A binder for this site on LVY65_04960, a UPF0235 protein from Sphingomonas, faces a chemically mixed surface. Its strands and loops set small nonpolar side chains among acidic and basic ones, so covering the greasy parts means taking water away from polar groups nearby. All structures and binding effects described here come from computation, and none has been measured in an experiment.

Target sequence: MKRPDAGCAIAIRVTTRSSKPGIGDWRKDADGREELEIRVSAAPTDGEANAAVIKLLAKKLGIPRSSIEIVSGESSRHKRIALAIDEAELRTRLS

The starting design, a minibinder of 64 residues with two helices: SFEEEEEERRRFRQMIFTLIIQIIRLIRRIRKRMKKGGKKEEDEREIRFLRALLNILLYLLDNA

Structure prediction before any mutation:
């Protein structure tokens, strides 16, 4: 039986209606926690922006969309994303 | 030992991560059922309970 559970949860900050969609850099917030900037061209409606975020992450990381879940902040620019990929590997693939 | 403590934290974090994913998928299934005209009040209460549990798990993950 496969173990699907090597994974991580990351914080992201989403910018909608961007003319330069893509995955940006890690930035620290005031508490020292890192957020990954992600820009999407989609409108700020939760369904469109959220789908675009998942699509970008899946494509960049080479993992299925079904292995990426929004775990909090579905209606916020600040989201927590769970991904079925080790965090060190995730950071390597995003660099 | 430090190495044993690190391994225990890693296992604990993995357990929490697994639970988070299971809860999110359950919430999604309930929401899908609600769109098809299911038991709306019961489903809303169940989602509220599951989201409260999810918030606790995210807190534990952040502080583990």
């Amino acid at each position: 039986m496969k173990r699907p559970d090597a994974g991580c949860a990351i914080a992201i900050r989403v910018t909608t209606r961007s003319s330069k969609p893509g995955i940006g850099d890690w930035r620290k917030d005031a508490d020292g926690r890192e957020e990954l900037e992600i820009r999407v061209s989609a409108a700020p409606t939760d369904g469109e922006a959220n789908a675009a975020v998942i699509k970008l992450l899946a494509k960049k990381l080479g993992i299925p969309r079904s292995s990426i879940e929004i775990v909090s902040g579905e209606s916020s620019r600040h989201k927590r994303i769970a991904l079925a990929i080790d965090e060190a590997e995730l950071r390597t693939r995003l660099s | 030992s430090f190495e044993e403590e690190e391994e225990e934290r890693r296992r604990f974090r993995q357990m929490i991560f697994t639970l988070i994913i299971q809860i999110i998928r359950l919430i999604r299934r309930i929401r899908k059922r609600m769109k098809k005209g299911g038991k709306k009040e019961e489903d809303e209460r169940e989602i509220r309970f599951l989201r409260a549990l999810l918030n606790i798990l995210l807190y534990l993950l952040d502080n583990a």

Each candidate is made from the best design so far, called the baseline, and compared with it. The starting design has no reliable placement on the target, so what its residues touch is unknown.

The first candidate changes I to V at position 24 in helix 1 and L to F at position 54 in helix 2. It comes out behind in the prediction. One side chain shrinks and the other grows, but with the placement still uncertain, neither can be blamed.

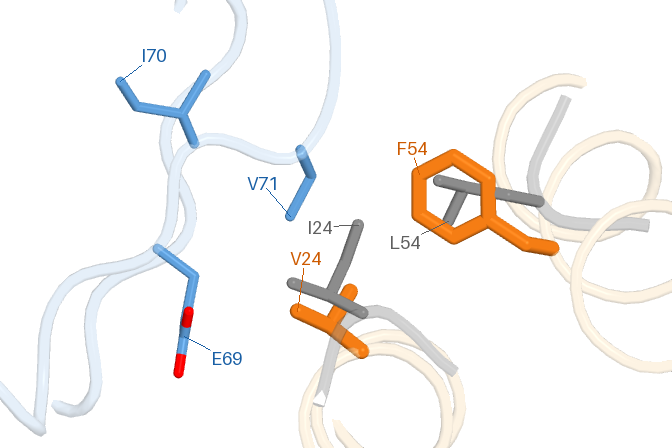
The substitutions I to V at position 24 and L to F at position 54 near target E69, I70 and V71, with old side chains gray, new ones orange and target residues blue. These views use one predicted model apiece and draw its polar contacts as dashes; the text counts only contacts that most of the models share.

Next, R to L at position 28 makes a charged spot on helix 1 nonpolar. The calculation disfavors it and offers no dependable contacts to explain why.

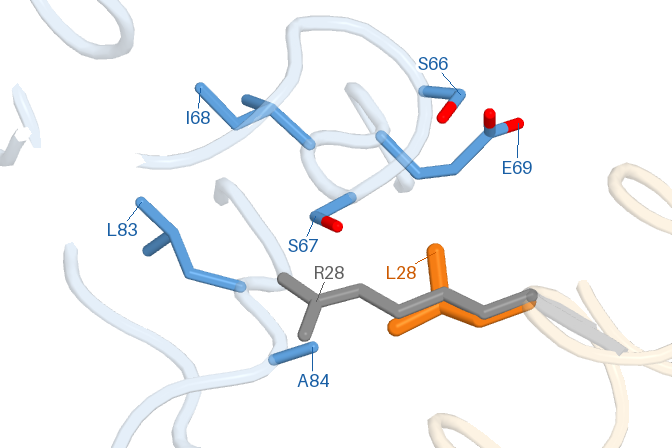
R to L at position 28 near target S67, E69 and L83, with the old binder overlaid on the new pose.

Q to A at position 14 removes an amide from helix 1. The prediction is about level, and the alanine makes no consistent contact with the target.

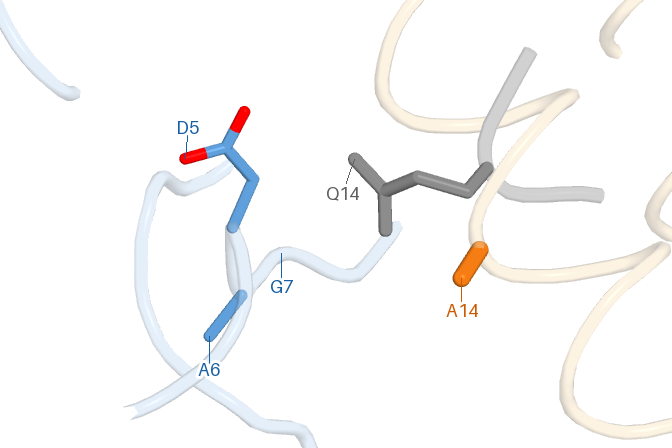
Q to A at position 14 beside target D5, A6 and G7.

Another candidate pairs T to I at position 18 in helix 1 with L to A at position 61 in helix 2. It roughly ties with the baseline, and the binder's placement stays unresolved.

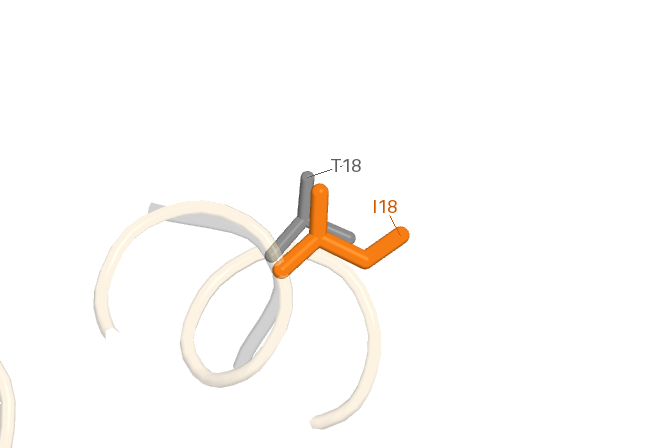
T to I at position 18, with the old binder overlaid on the new pose and no target residue close enough to draw.

Within helix 2, L to M at position 54 adds flexibility while D to T at position 62 removes a negative charge. Together they are expected to hurt, though there is no trustworthy interface to interpret.

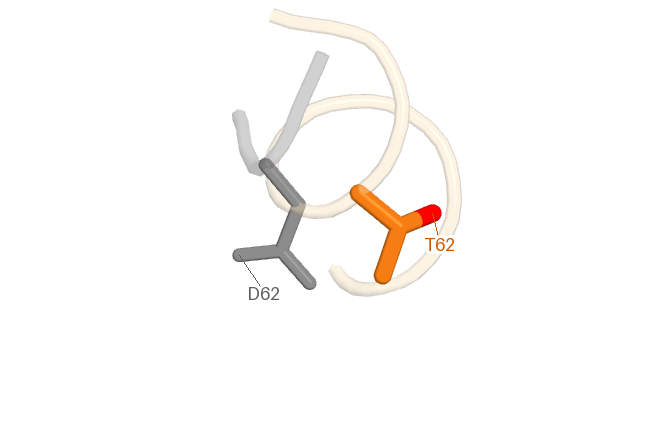
D to T at position 62, with the old binder overlaid on the new pose and no target residue in range.

L to Y at position 61 puts an aromatic ring and a hydroxyl near the end of helix 2. This candidate comes out far ahead in the prediction and becomes the baseline. Binder Y61 rests against target C8 and A9 and forms a hydrogen bond to the backbone of A9. Tyrosine probably suits this strand because it can both cover small nonpolar side chains and satisfy a polar backbone group. The side chains of leucine and the alanine tried earlier cannot make that bond.

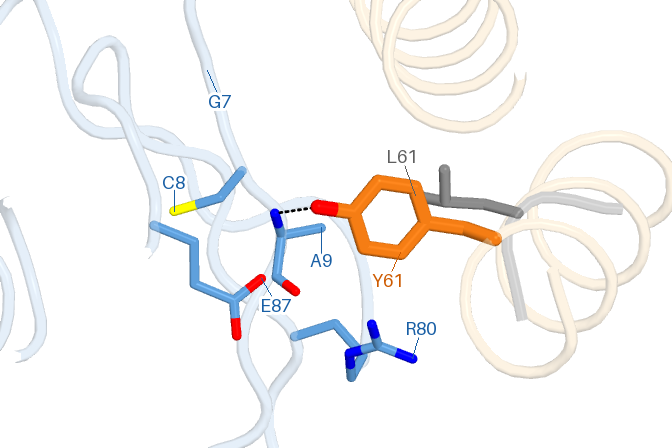
L to Y at position 61 among target G7, C8, A9, R80 and E87.

One helical turn away, L to F at position 58 enlarges a residue that touches target V71 and R80. The calculation disfavors the change. The ring keeps both partners and binder R28 gains a hydrogen bond to the backbone of target I70, but binder I20 loses contact with target V71. Extra bulk on one helix may be displacing the other from their shared partner.

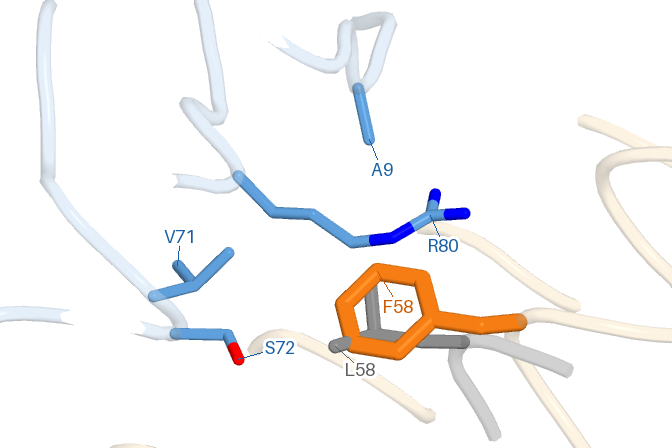
L to F at position 58 near target A9, V71, S72 and R80.

The next candidate combines R to K at position 25 with L to Y at position 53. On helix 1, binder R25 hydrogen bonds to the backbone of target M1, touches K2 and lies near the similarly charged R3; on helix 2, binder L53 has no regular partner. The prediction hardly moves. Neither new residue holds a contact, suggesting that the arginine's interactions with the target's N terminus add little overall.

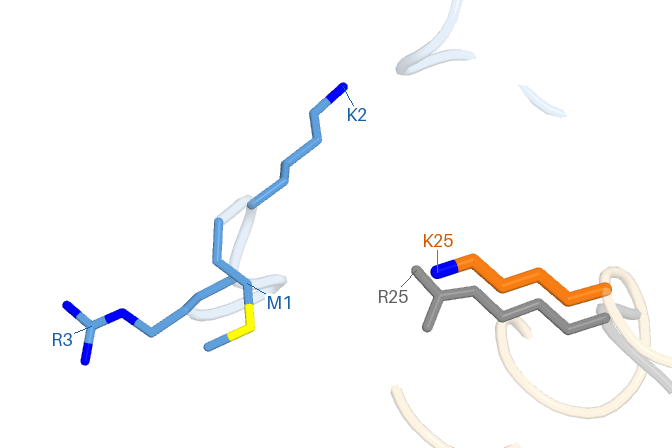
R to K at position 25 near target M1, K2 and R3.

I to A at position 24 trims a side chain lying against target E69 and V71. The result is a near tie, so isoleucine stays. Alanine still reaches V71, while binder L58 loses it. Meanwhile binder I21 meets target A82 and binder R25 forms a salt bridge with target E69, gains that may offset the lost packing.

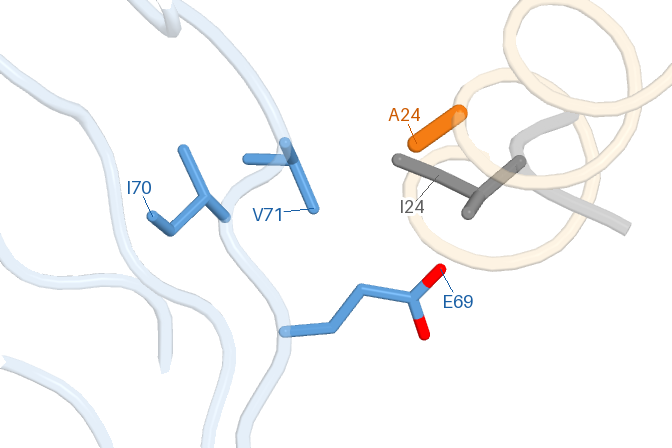
I to A at position 24 beside target E69, I70 and V71.

Two helix 1 substitutions follow: F to Y at position 17 and R to E at position 28. Binder F17 contacts target P4, G7, C8 and A82, while binder R28 lies against target E69 in a salt bridge. The pair is favored by the calculation, and both join Y61 in the baseline. The binder shifts, placing Y17 against target G7, C8, A82 and L83. Binder E28 now sits near target E69, where like charges should repel, so the new seating may outweigh an electrostatic cost. This candidate alone cannot divide the credit.

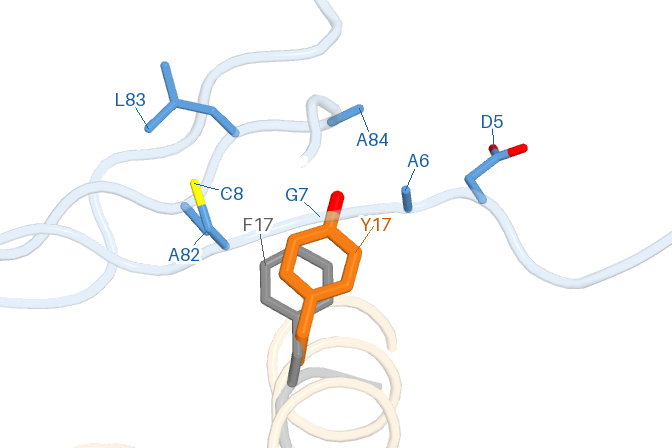
F to Y at position 17 near target G7, C8, A82 and L83.

Q to E at position 14 comes with N to F at position 55 in helix 2. Binder Q14 touches target A6 and hydrogen bonds to the backbone of G7, whereas binder N55 only grazes target S72. The candidate falls behind in the prediction. The new ring settles on target V71 and S72, but the glutamate has no lasting contact, and binder D62 loses its packing and salt bridge with target R33. Glutamate lacks glutamine's hydrogen bond donor, which could matter, although either substitution might be responsible.

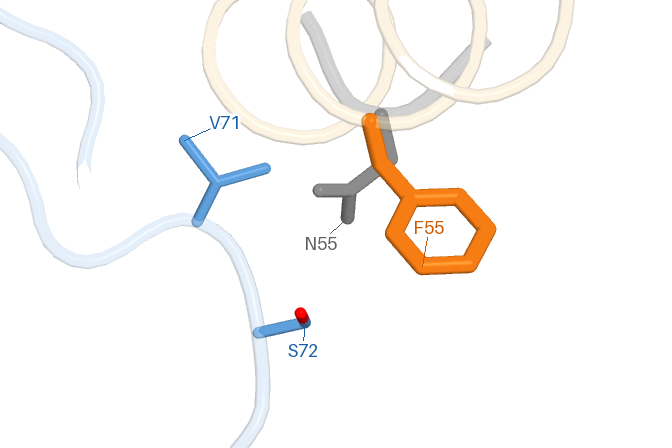
N to F at position 55 near target V71 and S72, with the old binder overlaid on the new pose.

Y to F at position 17 removes the hydroxyl from the ring covering target G7, C8, A82 and L83, leaving binder E28 in place. This is expected to hurt. The pose moves: the ring trades target L83 for P4, binder I21 and R25 meet target M1, and binder L54 leaves target V71. This isolates a predicted benefit of tyrosine when E28 is present. No hydrogen bond to the target appears for Y17 in the baseline, so its hydroxyl may act by influencing how the binder sits.

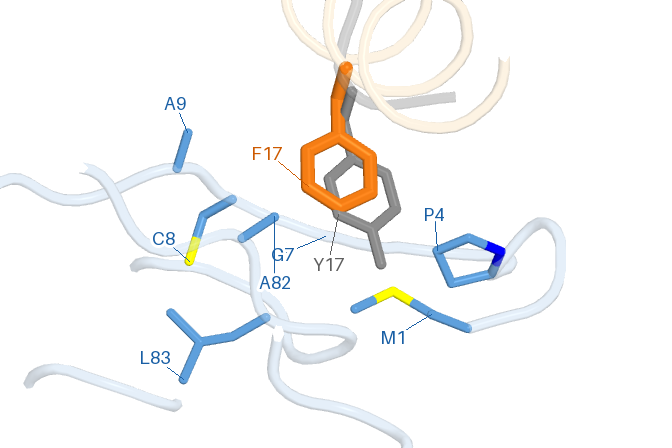
Y to F at position 17 among target P4, G7, C8, A82 and L83.

E to L at position 4 alters a residue early in helix 1 with no persistent target contact. The calculation is indifferent, probably because leucine also stays clear of the interface.

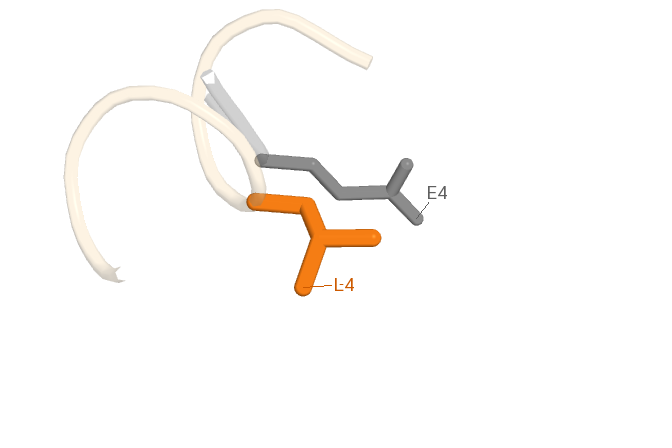
E to L at position 4, with no target residue near enough to show.

I to M at position 20 replaces a branched helix 1 side chain that leans on target V71. It comes out behind in the prediction. Methionine merely brushes target A9 and V71, and binder D62 no longer packs against target R33. The stiffer isoleucine seems to fill this space better.

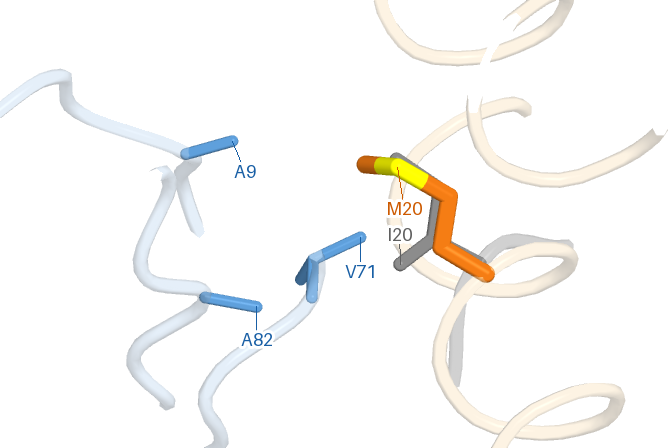
I to M at position 20 near target A9, V71 and A82.

R to K at position 25 returns, now with G to I at position 38 in the binder's loop. In this baseline the arginine forms a salt bridge with target E69, and the glycine has no stable partner. Predicted binding is essentially unchanged. Neither replacement engages the target consistently, which suggests that this salt bridge is dispensable.

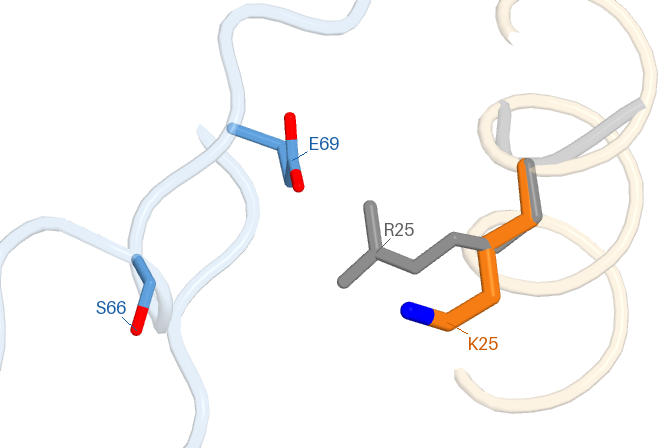
R to K at position 25 near target S66 and E69.

E to F at position 28 removes the acid near target E69, and N to M at position 63 removes a helix 2 amide that hydrogen bonds to target R33. The pair draws level in the calculation and is not kept. In a shifted pose, F28 spreads over target S67 through E69 and A82 through A84, while M63 just skims target R33. Binder Y17 gains a hydrogen bond to target E87 but gives up G7 and C8 to binder I21, and binder L58 leaves target V71. The gains and losses apparently cancel.

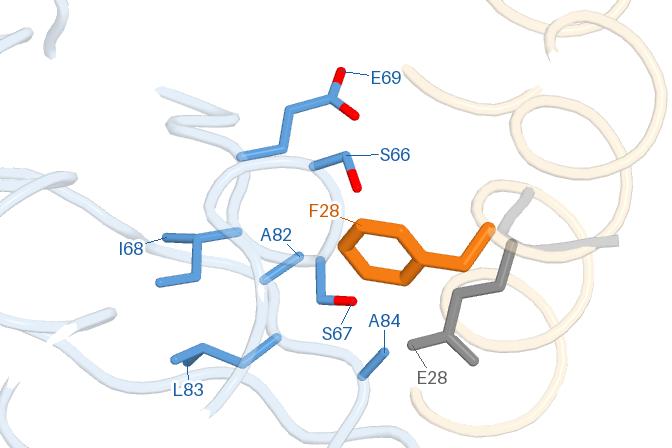
E to F at position 28 near target S67, E69, A82 and L83, with the old binder overlaid on the new pose.

R to S at position 51 shortens a helix 2 residue that forms a salt bridge with target E74. The calculation strongly disfavors it. Serine makes only glancing contact with target E69 and V71, and the binder moves. Its I21, I24 and E28 pick up target G7, C8 and S67 respectively, but its Y17 loses G7 and C8 and its L58 loses V71. The salt bridge likely helps hold both helices in register.

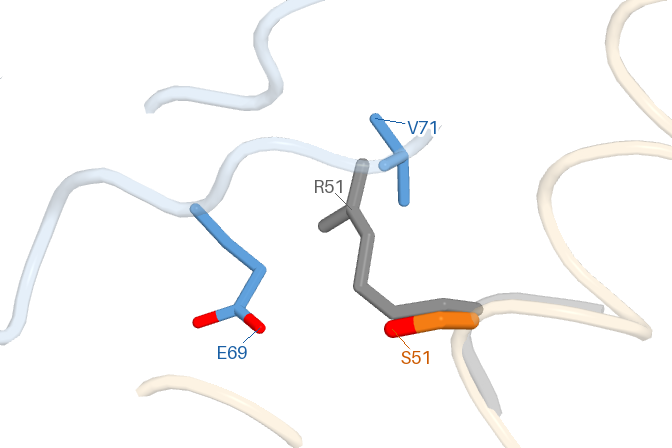
R to S at position 51 near target E69 and V71, with the old binder overlaid on the new pose.

The best design overall carries F to Y at position 17, R to E at position 28 and L to Y at position 61. It comes out far ahead of the start in the prediction, with a confidently modelled interface.

Final sequence: SFEEEEEERRRFRQMIYTLIIQIIRLIERIRKRMKKGGKKEEDEREIRFLRALLNILLYLYDNA

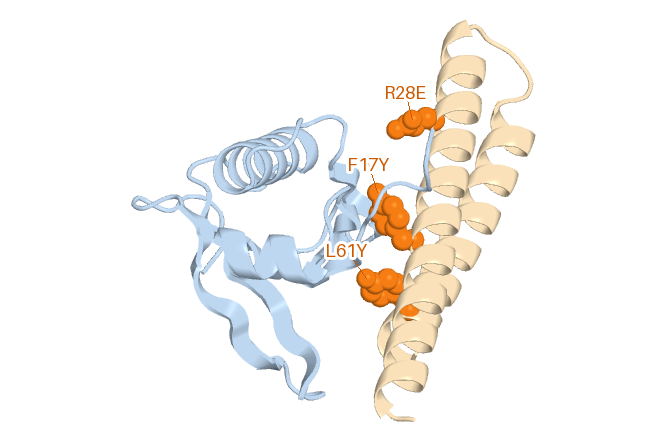
The final complex, with the target pale blue, the binder pale orange and side chains that differ from the start as orange spheres.

For this target, the predictions favor tyrosines at binder positions 61 and 17, the first bonding to the backbone of target A9 and the second covering G7, C8, A82 and L83. They also favor a long, positive side chain at binder position 51, where arginine reaches target E74. Aliphatic binder residues I20, I24, L54 and L58 surround target V71, with room for alanine at position 24. Binder Q14 meets the target backbone at G7, and binder D62 pairs with target R33 and R80, though their individual value is less certain. Binder positions 25 and 28 appear more forgiving in the final design.

The substitutions to avoid, by these calculations, are above all serine at position 51, then phenylalanine at 17 or 58 and methionine at 20. Each costs contacts elsewhere on the binder, so the predictions favor side chains that fit locally while keeping both helices seated.